Antibody variants against an SCP2 domain-containing protein

The target is an SCP2 domain-containing protein from an unclassified Hyphomicrobium: MIGLFERLPALVEANADLVKRGRFLSTDFALVVGATPLLVRVEAGRVTSVARGPFLLRPWTFSITAAPETWLKLLKPVPDPGTHDLMALSKVGLARIEGNLQPFMANLQVIKDIVTAPRALM

The starting antibody Fv, numbered sequentially along each chain, is: VH: EVQLVQSGAEVKKPGSSVKVSCKASGYISSIDSFHWVRQAPGQGLEWIGYILPLLGMTKYAQKFQGRVTLTSDKSTSTAYMELSSLRSEDTAVYYCARANFDYIAMDVWGQGTTVTVSS VL: DIQMTQSPSSLSASVGDRVTITCRASEHDIGIMSWYQQKPGKVPKLLIYNVDYLFEGVPSRFSGSGSGTDFTLTISSLQPEDVATYYCQHLLRNIVTFGQGTRLEIK

All structures and binding effects here are computed, and would take experiments to confirm.

The first variant makes the swap VH I31→T in CDR-H1, where isoleucine rests against target M1, P68, E69 and L72. Predicted binding is stronger, and this becomes the template, the design on which further swaps are made. Threonine keeps all those partners except M1. A smaller, partly polar side chain may sit more comfortably beside the charged E69.

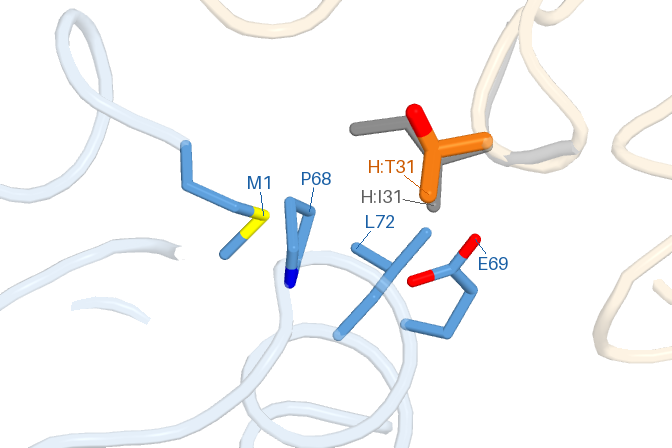
VH I31→T with target M1, P68, E69 and L72, showing the old side chain in gray, the new in orange and the target in blue. These views use one predicted model apiece and draw its polar contacts as dashes; the text counts only contacts that most of the models share.

Next comes VH S30→N / VH F101→I / VL G31→E. Serine hydrogen-bonds to target E69, and the glycine backbone to target R7. The CDR-H3 phenylalanine nestles among target M1, L4, L72 and M122, with backbone bonds to M1 and G3. Predicted affinity is far lower. Isoleucine reaches only M1, asparagine touches E69 without bonding, and glutamate keeps the R7 bond. Losing the ring is a plausible cause, though not isolated here.

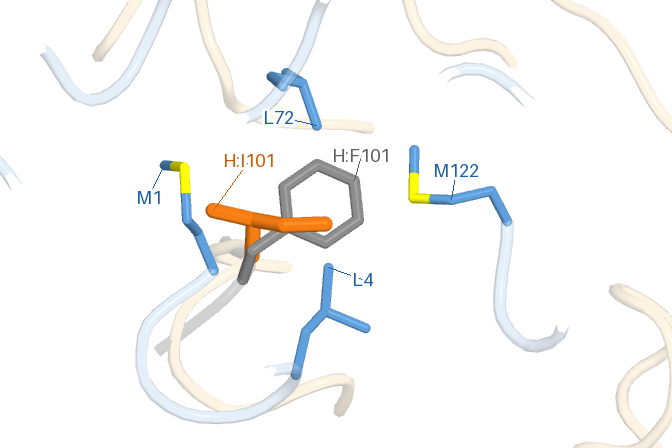
VH F101→I with target M1, L4, L72 and M122.

VL R93→K changes a CDR-L3 arginine that lies against target M122 and bonds backbone to backbone with target L121. Predicted binding is essentially unchanged, so the template stays. Lysine makes the same contacts, suggesting that either long, positive side chain serves.

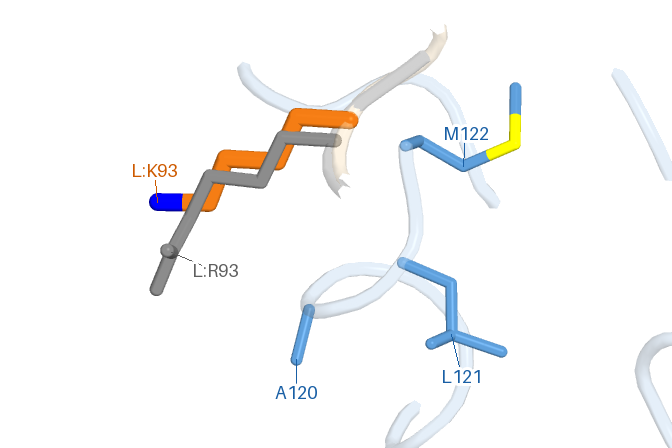
VL R93→K with target A120, L121 and M122.

VH S30→Y / VH D102→Y / VL N50→D replaces residues that hydrogen-bond to the target: serine to E69, aspartate to the backbone of M1 and I2, and asparagine to R7. The combination is expected to hurt greatly. The antibody cannot be placed reliably on the target, so there are no contacts to explain why.

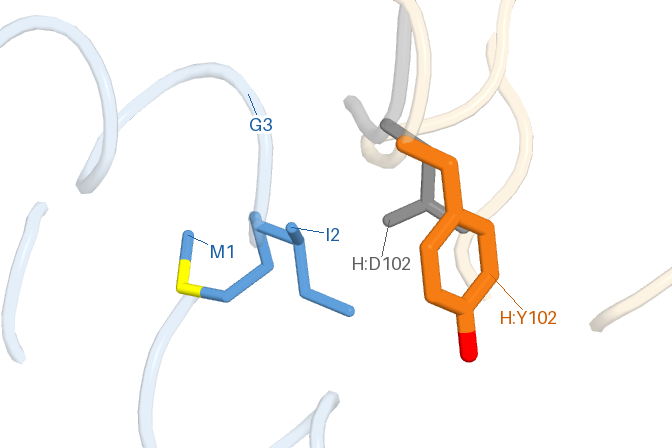
VH D102→Y with target M1, I2 and G3.

In VH F101→Y / VH I104→V / VL R93→K, the phenylalanine starts among target M1, L4, L72 and M122, the isoleucine against G3 and L4, and the arginine beside L121 and M122. Predicted affinity is higher, and all three swaps enter the template. Each keeps its contacts, while VH D102 gains a backbone bond to target G3. Since the lysine alone made little difference, the VH pair may help CDR-H3 settle against the target's N-terminus.

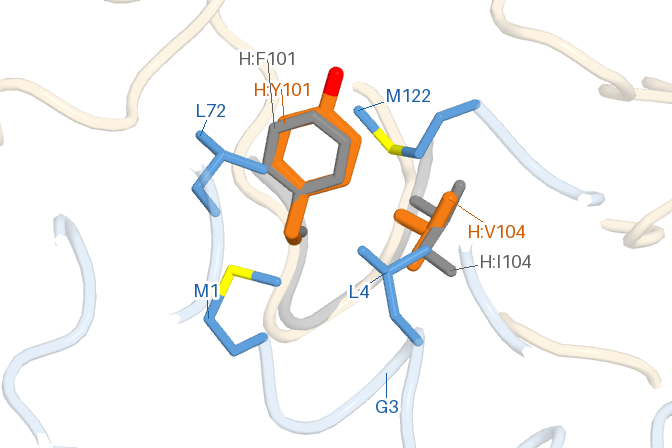
VH F101→Y / VH I104→V with target M1, G3, L4, L72 and M122.

The next variant is VH L54→I / VH M57→W / VH D102→Y. In CDR-H2, leucine touches target E69, L72 and K73, and methionine touches P77; the aspartate holds the backbone of target M1 and I2. Predicted binding is much weaker. Isoleucine retains only E69, while tryptophan adds target K76 and M122. Tyrosine bonds to target R52 but gives up the M1 and I2 bonds. The added contacts apparently cannot replace those lost.

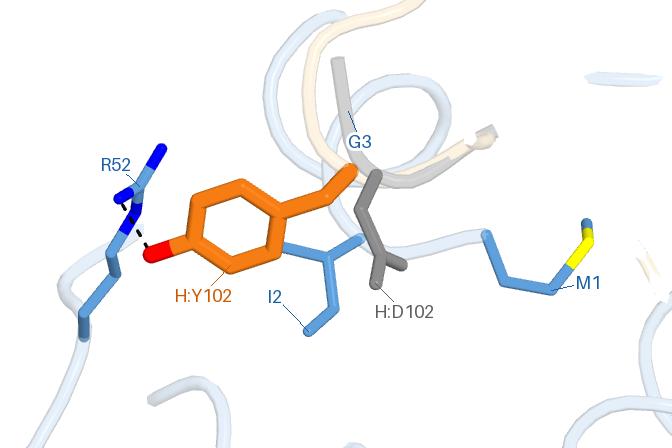
VH D102→Y with target M1, I2, G3 and R52.

VH K59→R / VL N50→K alters a lysine that grazes target M122 and the CDR-L2 asparagine bonded to target R7. This pair is expected to hurt. Arginine bonds to the M122 backbone, and the new lysine trades the R7 bond for a salt bridge with target E6. Placing positive charge near R7 may cost more than these gains return.

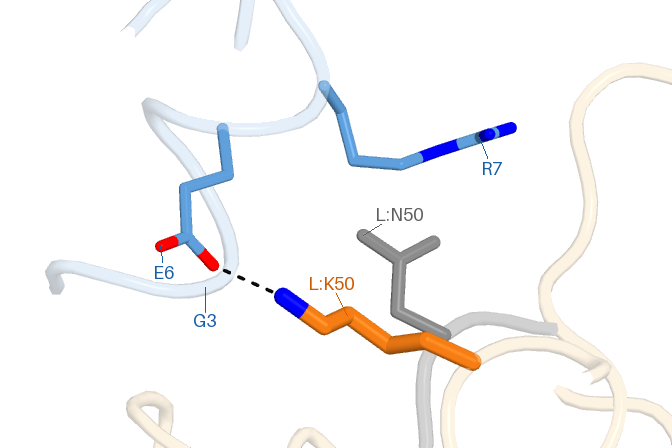
VL N50→K with target G3, E6 and R7.

VL V51→D / VL N94→S changes a valine with no lasting target contact and an asparagine that, in the template, only brushes target L121 and M122. Predicted binding is stronger, and the template takes both swaps. Aspartate forms a salt bridge with target R7, and serine bonds to the backbone of L121 and M122. Charge pairing, a closer fit at the target's C-terminus, or both could outweigh some packing lost by VL I30 and K93.

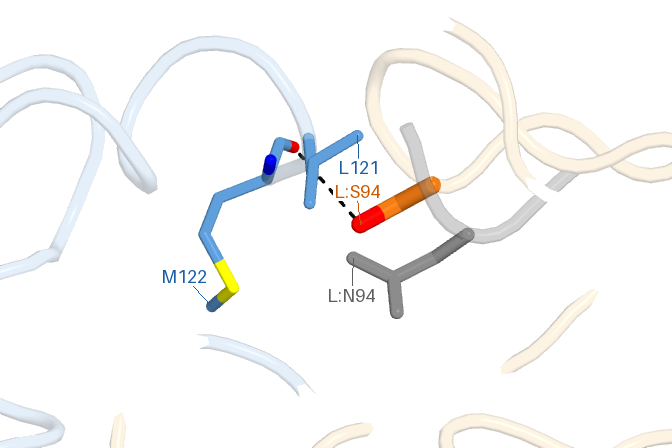
VL N94→S with target L121 and M122.

In VL D29→S / VL I30→V / VL L91→Y, the aspartate has no stable target partner, the isoleucine leans on target L11 and bonds through its backbone to R7, and the leucine skims target L121. Predicted affinity is much lower. Valine keeps R7 but loses L11, serine stays unengaged, and tyrosine makes only glancing contact. VH L52 also loses target L72, and VH Y101 its bond to target G3, so the whole antibody may shift.

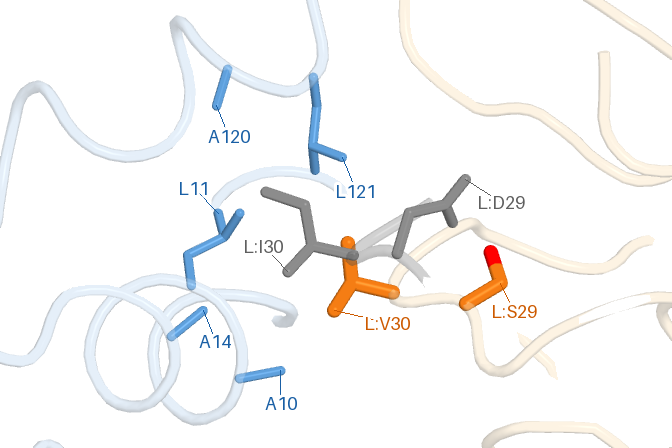
VL I30→V / VL D29→S with target A10, L11, A14, A120 and L121.

VH Y101→K replaces the ring lying among target M1, L4, L72 and M122. The swap is expected to hurt. Lysine retains backbone bonds to target M1 and G3, loses the one to L4, and packs only against M1. This single change suggests that a flexible, charged chain cannot fill the hydrophobic site as a broad ring does.

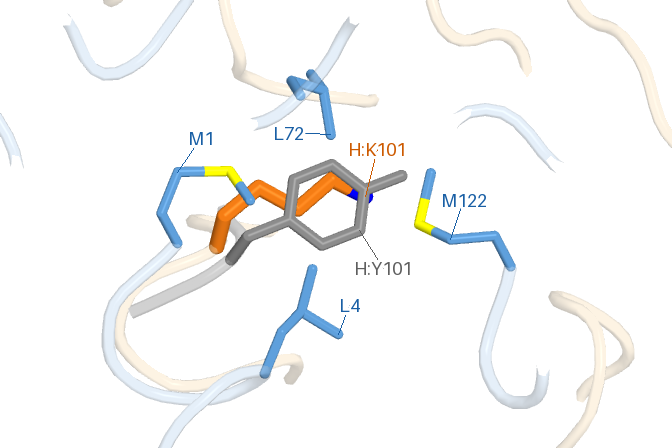
VH Y101→K with target M1, L4, L72 and M122.

VH S30→G / VH Y101→V / VH D102→E changes that same ring, the serine bonded to target E69, and the aspartate bonded to target M1 and I2. Here predicted binding is far weaker. Glycine lets go of E69, valine packs against M1 alone, and glutamate trades the aspartate's side-chain bonds for a salt bridge with target R52. Glutamate may be too long for the N-terminal site, although its share of the loss is unknown.

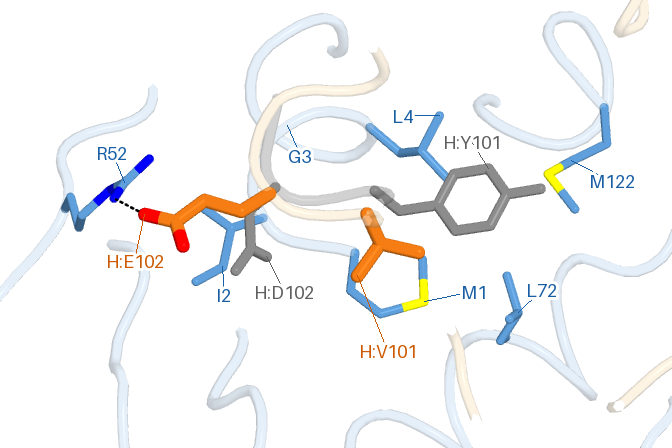
VH Y101→V / VH D102→E with target M1, I2, L4, R52, L72 and M122.

VL M33→L changes a CDR-L1 residue with no persistent target contact. Predicted affinity stays about level, and the template keeps methionine. Leucine does not engage the target either, which probably explains the indifference.

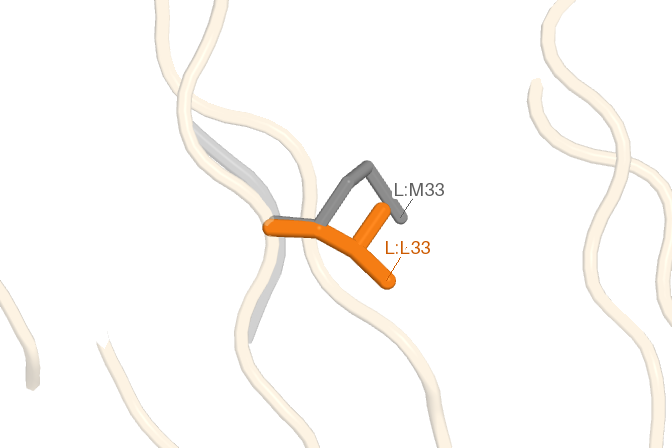
VL M33→L, with no target residue near enough to draw.

In VH T31→S / VH Y101→E, threonine starts against target P68, E69 and L72, and tyrosine among M1, L4, L72 and M122. Together they are expected to hurt badly when swapped. Serine keeps only L72, and glutamate's side chain touches P68 instead of the ring's partners. Both changes likely strip away useful nonpolar contact.

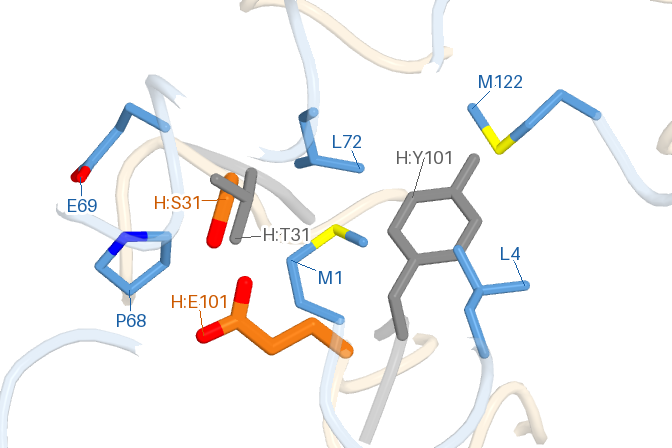
VH T31→S / VH Y101→E with target M1, L4, P68, E69, L72 and M122.

VH T31→N changes only the threonine touching target P68, E69 and L72. Predicted binding is weaker. Asparagine touches the same residues, so the contacts do not explain the difference. Threonine's compact, branched shape may fit better than either the more polar asparagine or the larger isoleucine.

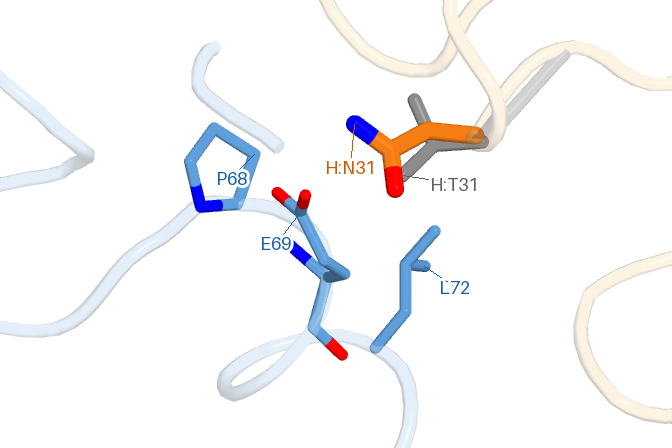
VH T31→N with target P68, E69 and L72.

The best design carries VH I31→T / VH F101→Y / VH I104→V / VL V51→D / VL R93→K / VL N94→S, and its predicted binding is far stronger than the starting antibody's. Its sequence is: VH: EVQLVQSGAEVKKPGSSVKVSCKASGYISSTDSFHWVRQAPGQGLEWIGYILPLLGMTKYAQKFQGRVTLTSDKSTSTAYMELSSLRSEDTAVYYCARANYDYVAMDVWGQGTTVTVSS VL: DIQMTQSPSSLSASVGDRVTITCRASEHDIGIMSWYQQKPGKVPKLLIYNDDYLFEGVPSRFSGSGSGTDFTLTISSLQPEDVATYYCQHLLKSIVTFGQGTRLEIK

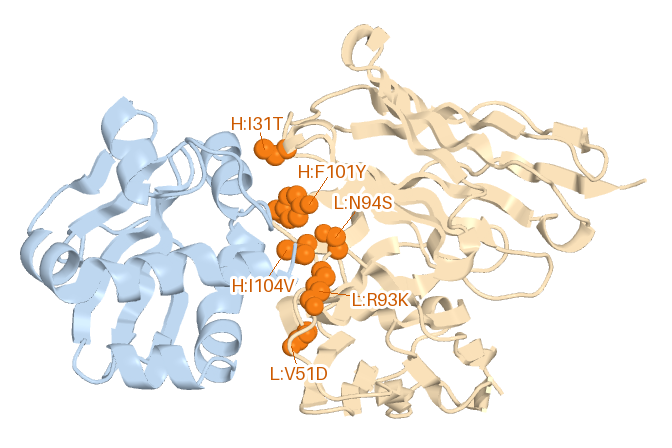
The final complex, with the target pale blue, the antibody pale orange and the changed side chains as orange spheres.

The predictions favor a binder that holds both ends of the target chain. At the N-terminus, that means an aromatic ring at VH 101 spanning target M1, L4, L72 and M122, aspartate at VH 102 to bond to the target backbone, and a small hydrophobic residue at VH 104. At the C-terminus, they favor backbone hydrogen bonds from CDR-L3, with lysine or arginine at VL 93 and serine at VL 94.

Along target P68 to P77, the preferred design has serine at VH 30, threonine at VH 31 and hydrophobic CDR-H2 side chains. It meets target R7 with asparagine at VL 50 and aspartate at VL 51, and target L11 with isoleucine at VL 30. Single swaps support the choices at VH 31 and 101, while most others rest on combined changes. The predictions argue against small or charged residues at VH 101 and, less certainly, against longer side chains at VH 102 or positive charge beside target R7, even when these bring new contacts.